# Questions put to a nanobody that binds an OmpA family protein

The target is a bacterial OmpA family protein.

Target sequence: MKPDGAKILDRLVEFLNQNPDKRVELEGHADWIGTEKYNQGLSERRAASVRNYLVKKGINLNRITTRGFGELKPIADNKTREGRAKNRRVEVKVR

Starting nanobody sequence, the first parent sequence: QVQLVESGGGLAKPGGSLRLSCVATGTTRRLDKAGWYRQAPGKDRELVAEIDSGGSTNYADSVKGRFTISRDDAKNAVYLQMSDLKSEDTAVYYCNIKILVRSARYRLYYEYWGQGTRVTVSS

Predicted structure:
């Protein structure tokens, strides 16, 4: 059985197929554990993982922009486990 | 797909009040973060106010003490109460919503914008 992660990305694929003039910006983020350099790379890889799935499903690469922000854009308190989990994320911006 | 329906804009006099509303349709998911941005002609879009799922708020300095953001999770709605309006508040106001979709492997924040509602403050 496939994890439900593929299903949430399949909804994005379906939307992009139905709206061929739209593009997507994928912004990767990390929590503060580790160095800034490590977290920059991690955040970039996190965004790239989503991009690679979209490309695998047939979305043209020129419709996808990725960027990593490392740990520098937290949305929750890095001092708590729950906050760090929220910071480990990809922001999906459809344009 | 998710759509944001904004209302409550219009014409006000200096010192007056308006209340903006933003209702997210097309989803049963809870709003994770919501806010209002504004854009005056010829200027960049700027944050006015935002509120997270825990109720914590953040305001631009130019509106502190005059504007109040609130949310109603049962309606998937976000409100901006604007008081003591000034000509400098004239702008198109845009609702911004983030919705968290998560699984074991992915934590994705989908960002949505409203179409904008115009606020004009003039004597």
């Amino acid at each position: 059985m496939k994890p439900d992660g593929a299903k949430i990305l399949d909804r994005l694929v379906e939307f992009l197929n139905q709206n061929p003039d739209k593009r997507v910006e994928l912004e990767g983020h990390a929590d503060w554990i580790g160095t800034e350099k490590y977290n920059q790379g991690l955040s970039e890889r996190r965004a790239a993982s989503v991009r690679n799935y979209l490309v695998k499903k047939g979305i043209n690469l020129n419709r996808i922009t990725t960027r990593g922000f490392g740990e520098l854009k937290p949305i929750a308190d890095n001092k708590t486990r729950e906050g760090r989990a929220k910071n480990r994320r990809v922001e999906v911006k459809v344009r | 797909q998710v759509q944001l329906v904004e209302s409550g804009g219009g014409l006000a006099k200096p010192g007056g009040s308006l209340r903006l509303s933003c209702v997210a349709t097309g989803t049963t998911r809870r709003l994770d973060k919501a806010g209002w941005y504004r854009q005056a002609p010829g200027k960049d879009r700027e944050l006015v106010a935002e509120i997270d799922s825990g109720g914590s708020t953040n305001y631009a300095d130019s509106v502190k003490g005059r504007f109040t953001i609130s949310r109603d999770d049962a309606k998937n709605a976000v409100y901006l109460q604007m008081s003591d309006l000034k000509s400098e508040d004239t702008a198109v106001y845009y609702c911004n919503i983030k919705i968290l979709v998560r699984s074991a492997r992915y934590r994705l924040y989908y960002e949505y914008w409203g179409q904008g509602t115009r606020v004009t403050v003039s004597s």

Everything below, structures and verdicts alike, is computed: binding is judged from modelled complexes and how good their interfaces look, not measured in a laboratory.

## The third loop, CDR3

I would like to ask, if you don't mind, whether Arg107 to Gln together with Leu108 to His is bad news for the nanobody's binding. Both residues sit in CDR3. Arg107 hydrogen-bonds through its side chain to the backbone of the target's Ala85, rests on Ala85, Lys86 and Arg89, and pairs backbone to backbone with Val90. Leu108 nestles among the target's Ile8, Leu9, Val90 and Val92.

Yes, it's bad news: predicted binding is worse, and the parent sequence stays. The model gives neither new side chain a dependable position. Histidine is more polar than leucine and probably suits that greasy pocket less, but the two substitutions can't be judged separately.

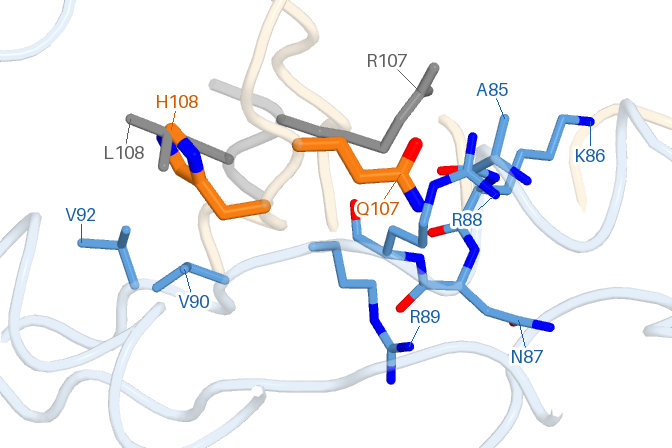
Arg107 to Gln and Leu108 to His laid onto the earlier design's pose, old side chains gray, new ones orange and target residues blue, including Ala85, Lys86, Arg89, Val90 and Val92. Dashes in these pictures mark polar contacts in a single prediction; some don't hold up in repeat predictions, and the text doesn't count them.

Is the Arg107 to Glu mutant worse at binding than the parent sequence? The arginine is the same one, with its contacts to the target's Ala85, Lys86, Arg89 and Val90.

Yes, it is predicted to be worse, so the parent sequence stays. Glu107 has no reliable modelled position. Its negative charge might have been expected to suit Lys86 and Arg89, so the contacts don't explain this result.

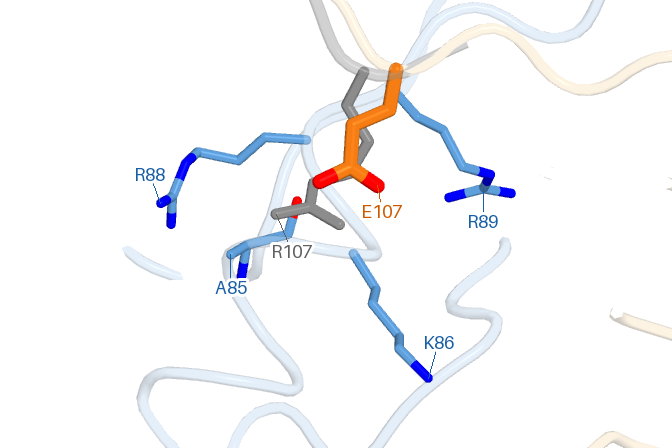
Arg107 to Glu, with the target's Ala85, Lys86, Arg88 and Arg89.

Before I put Arg105 to Lys on the order sheet, tell me: does it hurt binding to the target? Arg105, also in CDR3, only grazes the target's Ser49.

No, it's essentially neutral by prediction, and the parent sequence is kept. Lys105 grazes Ser49 just as lightly. Elsewhere, the binder's Arg29 no longer sits near the target's like-charged Arg11, and Glu111 no longer rests on Lys93. Swapping one positive side chain for another at so slight a contact probably changes little.

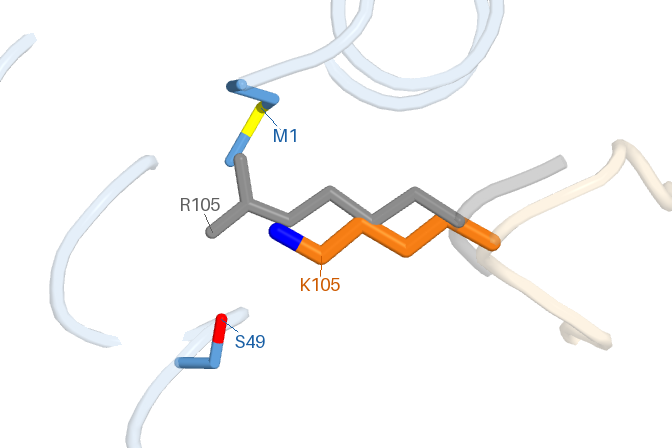
Arg105 to Lys, with the target's Met1 and Ser49.

Would a mutant with Tyr110 to His and Glu111 to Ser be preferred over the parent sequence for engaging the target? Tyr110's side chain hydrogen-bonds to the backbone of the target's Ile8 and packs against Leu12 and Val92. Glu111 forms a salt bridge with the target's Arg95, lies against Lys93 and pairs by backbone with Val92.

No, the parent sequence is predicted to bind better, and it stays. Neither replacement is placed with confidence. Serine has no charge to offer Arg95, a likely part of the loss, though the share due to His110 is unknown.

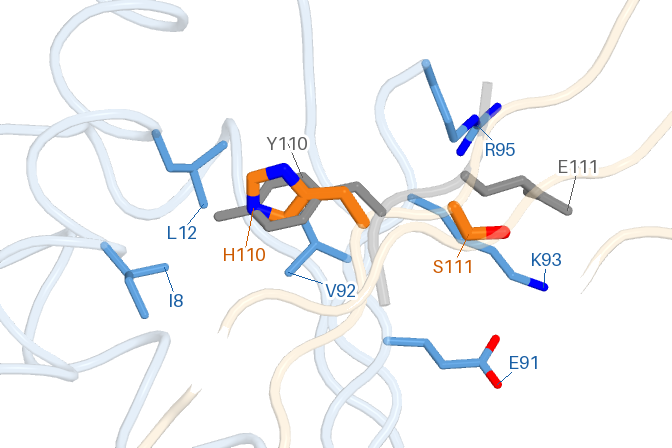
Tyr110 to His and Glu111 to Ser, with the target's Ile8, Leu12, Val92, Lys93 and Arg95.

May I ask, then, whether Glu111 to Tyr alone is bad news for binding? It replaces the same acid, with its salt bridge to the target's Arg95 and its contacts with Lys93 and Val92.

Yes, it's bad news: this mutant is predicted to bind worse, and the parent sequence stays. Tyr111 has no trustworthy position in the model. A neutral ring can't replace the salt bridge to Arg95, which may be why.

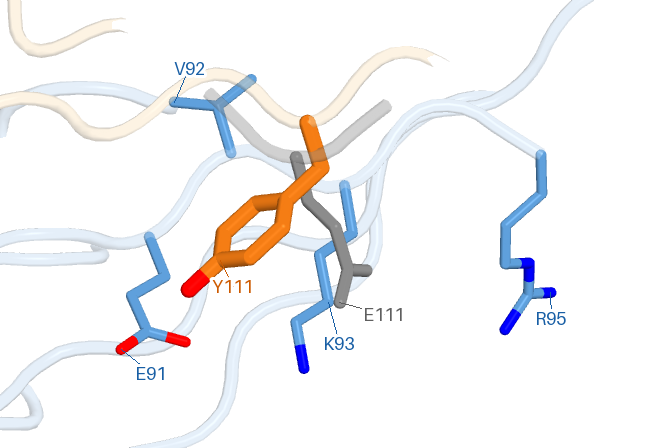
Glu111 to Tyr, with the target's Glu91, Val92, Lys93 and Arg95.

Is the mutant carrying Tyr106 to Phe and Tyr110 to Val worse at binding than the parent sequence? Tyr106 packs against the target's Gly5, Leu9 and Val50, while Tyr110 has its hydrogen bond to Ile8 and its packing on Leu12 and Val92.

No, they're comparable by prediction, and the parent sequence is kept. The binder shifts on the target. Phe106 now meets Arg46, Val50, Arg88, Arg89 and Val90, and Val110 lies on Ile8 and Val92. The binder's Arg29 leaves Arg11 to form a salt bridge with Asp4 and touch Ile8, Gln1 moves from Phe15 to Glu14, and Ser103 loses Asp4. Both new side chains are still hydrophobic, which may be why the pair is tolerated.

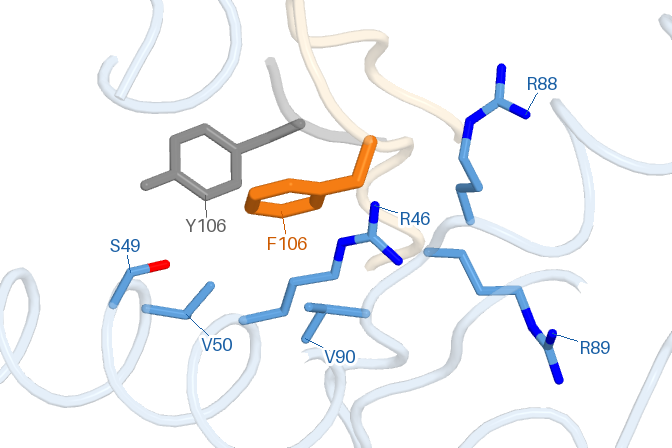
Tyr106 to Phe, with the old binder laid onto the new pose and the target's Arg46, Ser49, Val50, Arg88, Arg89 and Val90.

Before Arg107 to Lys and Leu108 to Gln go on the order sheet, tell me: do they hurt binding to the target? At stake are Arg107's contacts with the target's Ala85, Lys86, Arg89 and Val90, and Leu108's place among Ile8, Leu9, Val90 and Val92.

Yes, predicted binding suffers badly, and the parent sequence stays. Neither new side chain settles convincingly in the model. Lysine keeps the positive charge, so the polar glutamine among hydrophobic residues is the likelier culprit, but this mutant can't prove it.

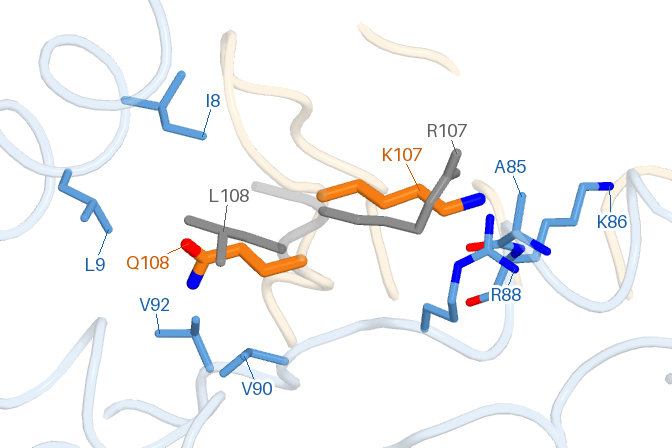
Arg107 to Lys and Leu108 to Gln laid onto the earlier design's pose, with the target's Ile8, Leu9, Ala85, Lys86, Val90 and Val92.

Would the Glu111 to Gly mutant be preferred over the parent sequence? Glu111 is again the residue bridging to the target's Arg95, touching Lys93 and pairing with Val92.

No, the parent sequence is predicted to bind better and is retained. Gly111 can't be placed reliably. With no side chain, glycine has nothing to offer Arg95 or Lys93, a plausible reason for the loss.

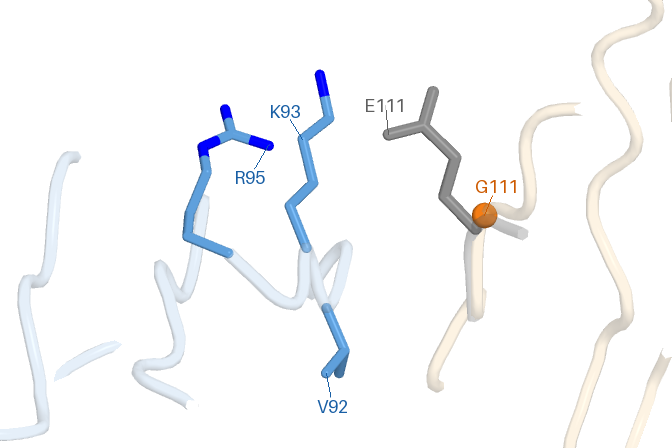
Glu111 to Gly, with the target's Val92, Lys93 and Arg95.

Might I ask whether Ser103 to Arg, joined by Glu111 to Gln, is bad news for binding? Ser103 touches the target's Asp4, and Glu111 holds Arg95, Lys93 and Val92 as before.

Yes, it's bad news: the prediction is worse, and the parent sequence stays. Neither substitution gets a firm position. Arginine's charge should suit Asp4, whereas glutamine gives up the charge that meets Arg95, so the second change may weigh more. That remains a guess.

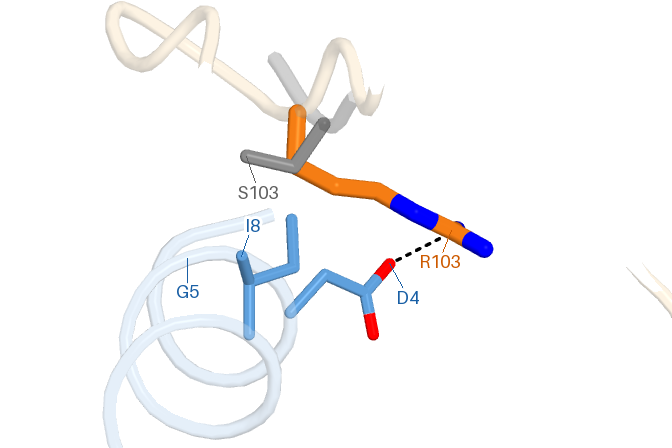
Ser103 to Arg, with the target's Asp4, Gly5 and Ile8.

Is the mutant with Leu108 to Asp and Tyr110 to Leu worse at binding than the parent sequence? Leu108 sits among the target's Ile8, Leu9, Val90 and Val92. Tyr110 bonds to Ile8's backbone and packs on Leu12 and Val92.

Yes, much worse by prediction, so the parent sequence stays. The model is unsure where either side chain goes. A charged aspartate is a poor match for hydrophobic surroundings, the likelier problem, though Leu110 isn't tested alone.

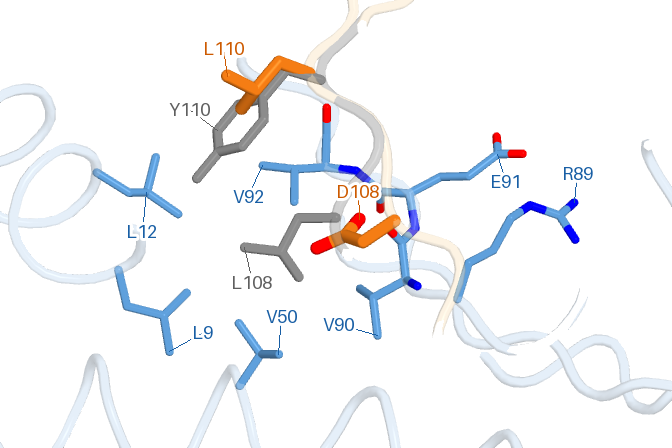
Leu108 to Asp and Tyr110 to Leu laid onto the earlier design's pose, with the target's Leu9, Leu12, Val50, Val90 and Val92.

## The first loop, CDR1

Before I put Arg29 to Asp on the order sheet, tell me: does it hurt binding to the target? Arg29, in CDR1, sits close to the target's Arg11, positive facing positive.

No, it actually helps, according to the prediction, and this mutant becomes the parent sequence. Asp29 forms a salt bridge with Arg11. The binder's Asp32 gains one with Lys86, and Tyr106 reaches Ile8. In exchange, Ser103 loses Asp4, Leu108 loses Val90 and Glu111 loses its backbone pairing with Val92. Turning a like-charge clash into an attraction probably accounts for the gain.

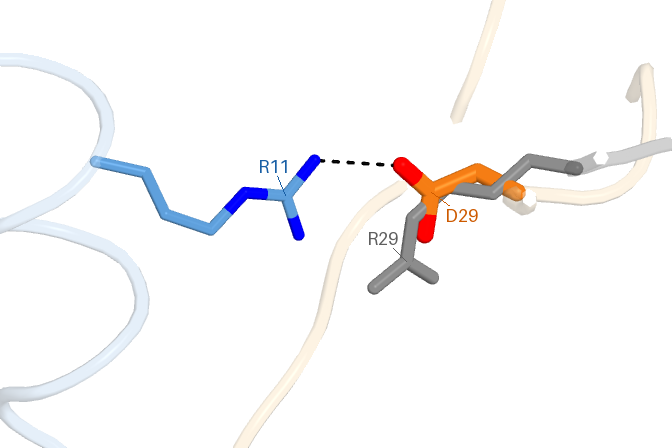
Arg29 to Asp, with the target's Arg11.

## CDR3 against the target's helix and strand

Would a mutant with Arg105 to Pro and Leu108 to Ile be preferred over the parent sequence for engaging the target? Arg105 merely skims the target's Gly5 and Ser49. Leu108 packs on Ile8 and Leu9 from a helix and Val92 from a strand.

Yes, it is predicted to bind better, and it becomes the parent sequence. The pose shifts: Pro105 pairs by backbone with Val90, and Ile108 packs on Ile8, Leu12 and Val92. Tyr106 gains Val90. Arg107 gives up Ala85 for Ile75 and comes near like-charged Arg89, while Asp32 loses Lys86. Isoleucine keeps position 108 hydrophobic, but the gain can't be divided between the two substitutions.

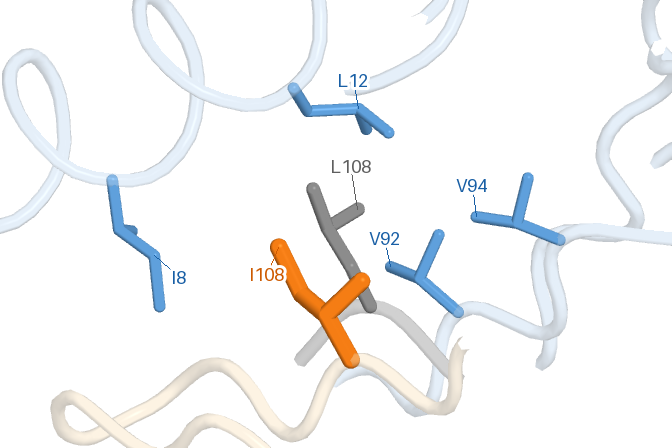
Leu108 to Ile, with the old binder laid onto the new pose and the target's Ile8, Leu12, Val92 and Val94.

If you don't mind my asking, is Ile108 to Asn bad news for binding? Ile108 now rests on the target's Ile8, Leu12 and Val92.

Yes, very bad news: predicted binding drops sharply, and the parent sequence stays. Asn108 has no dependable position. This substitution stands alone, so the loss is its own, probably because a polar side chain replaces a greasy one in hydrophobic company.

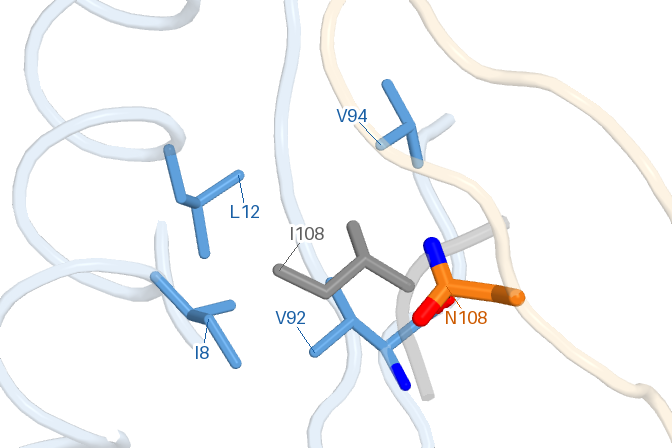
Ile108 to Asn, with the target's Ile8, Leu12, Val92 and Val94.

Is the mutant with Pro105 to Lys and Arg107 to Asn worse at binding than the parent sequence? Pro105 pairs by backbone with the target's Val90. Arg107 forms a salt bridge with Glu91, packs on it and Ile75, sits near Arg89, and pairs by backbone with Val90 and Val92.

Yes, it is predicted to be worse, and the parent sequence stays. The pose moves again. Lys105 just brushes Arg46, while Asn107 bonds through its side chain to Ala85's backbone, pairs by backbone with Arg88 and Val90, and packs on Arg89. Leu100 gains Lys86, and Tyr106 swaps Gly5 and Ile8 for Arg46 and a hydrogen bond to Ser49. Ser103 loses Ile8. Neutral asparagine can't keep the salt bridge to Glu91, one possible reason among several.

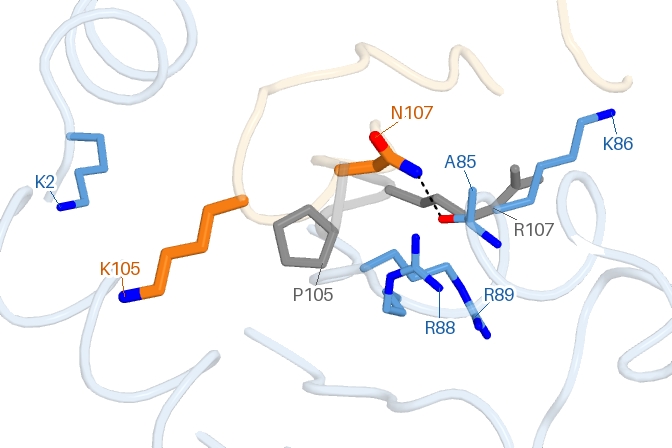
Pro105 to Lys and Arg107 to Asn, with the old binder laid onto the new pose and the target's Lys2, Ala85, Lys86, Arg88 and Arg89.

Before Lys98 to Glu goes on the order sheet, tell me: does it hurt binding? Lys98, at the start of CDR3, has no steady contact with the target.

No, it is predicted to help, and this mutant becomes the parent sequence. Glu98 forms a salt bridge with the target's Arg95, and the binder's Glu111 now packs on that same arginine. A negative charge near a positive one is the likely benefit.

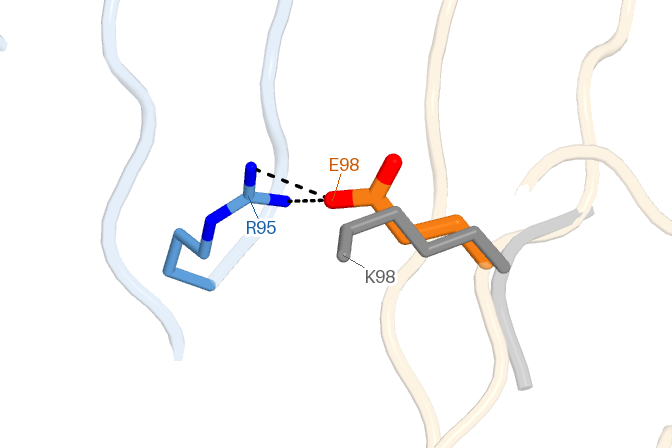
Lys98 to Glu, with the target's Arg95.

Would the Tyr109 to Ile mutant be preferred over the parent sequence? Tyr109 packs on the target's Glu91 and Lys93, and its backbone pairs with Val92 and Val94.

No, the parent sequence is predicted to bind better, and it stays. Ile109 keeps the backbone pairing but loses the packing on Glu91 and Lys93. Glu111 exchanges its packing on Arg95 for a salt bridge, evidently not enough to compensate. The smaller, non-aromatic side chain probably covers the strand less well.

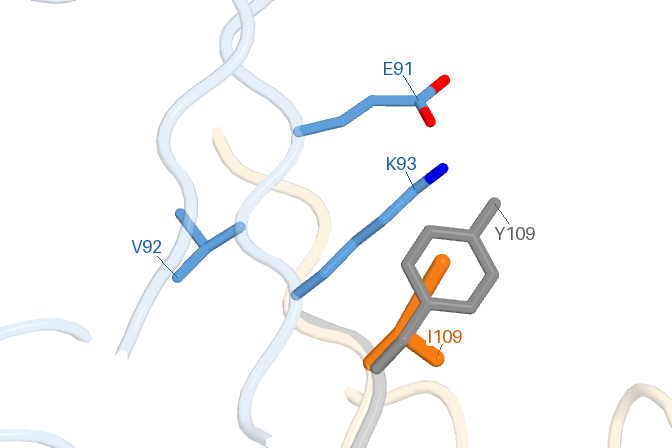
Tyr109 to Ile, with the target's Glu91, Val92 and Lys93.

And would Ile108 to Val with Tyr109 to Arg be bad news, if I may ask? Ile108 packs on the target's Ile8, Leu12 and Val92; Tyr109 covers Glu91 and Lys93 and pairs with Val92 and Val94.

Yes, it's bad news: binding is predicted to be worse, and the parent sequence stays. Val108 keeps Ile8 and Val92 but loses Leu12. Arg109 keeps the backbone pairing and gains a salt bridge with Glu91, yet no longer packs on Lys93. Valine's smaller size may contribute, but the pair can't be untangled.

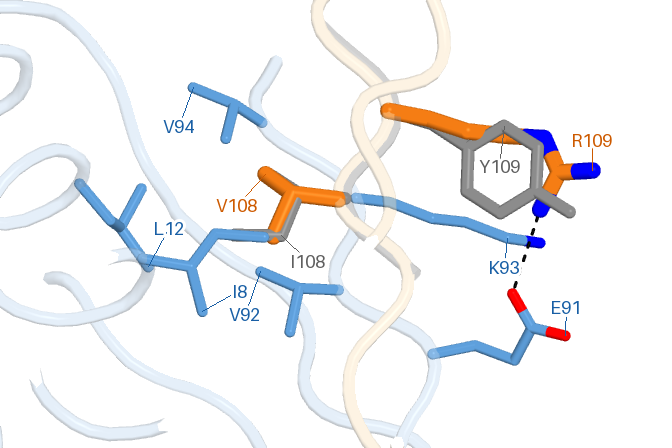
Ile108 to Val and Tyr109 to Arg, with the target's Ile8, Leu12, Glu91, Val92, Lys93 and Val94.

## The whole interface

Which sequence comes out on top? It is the Lys98 to Glu mutant, which also carries Arg29 to Asp, Arg105 to Pro and Leu108 to Ile. It is predicted to bind far better than the starting nanobody.

Final sequence: QVQLVESGGGLAKPGGSLRLSCVATGTTDRLDKAGWYRQAPGKDRELVAEIDSGGSTNYADSVKGRFTISRDDAKNAVYLQMSDLKSEDTAVYYCNIEILVRSAPYRIYYEYWGQGTRVTVSS

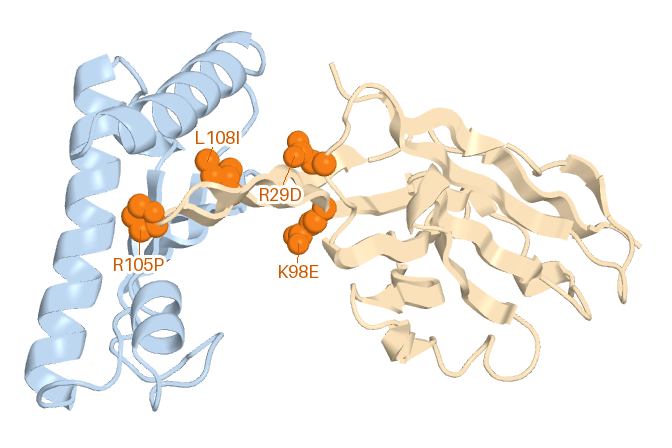
The whole final complex, target pale blue and binder pale orange, with the side chains that differ from the start as orange spheres.

## What this target wants from a binder

What do the predictions favor? Above all, a CDR3 that pairs by backbone with the target's strand from Val90 to Val94 while greasy side chains reach its helix. Position 108 calls for leucine or isoleucine. Asparagine alone is costly there, and every mutant with histidine, glutamine or aspartate at 108 also loses, though each carries a second change.

Position 109 favors tyrosine over isoleucine; arginine is tested only alongside another change. Positions 106 and 110 accept phenylalanine and valine together without loss. Arginine is the best choice seen at 107: glutamate fails alone, while glutamine, lysine and asparagine fail only in company.

Charge matters at the edges. Glutamate is favored at 98, facing Arg95, and at 111, where tyrosine and glycine each fail alone. Aspartate at 29 helps when introduced, although its bridge to Arg11 is not among the final model's contacts. Proline at 105 arrives with isoleucine at 108, so its own worth is unsettled.

What should be avoided? Polar or charged side chains at 108, the loss of glutamate at 111, and positive charges set against the target's Arg11 or Arg95.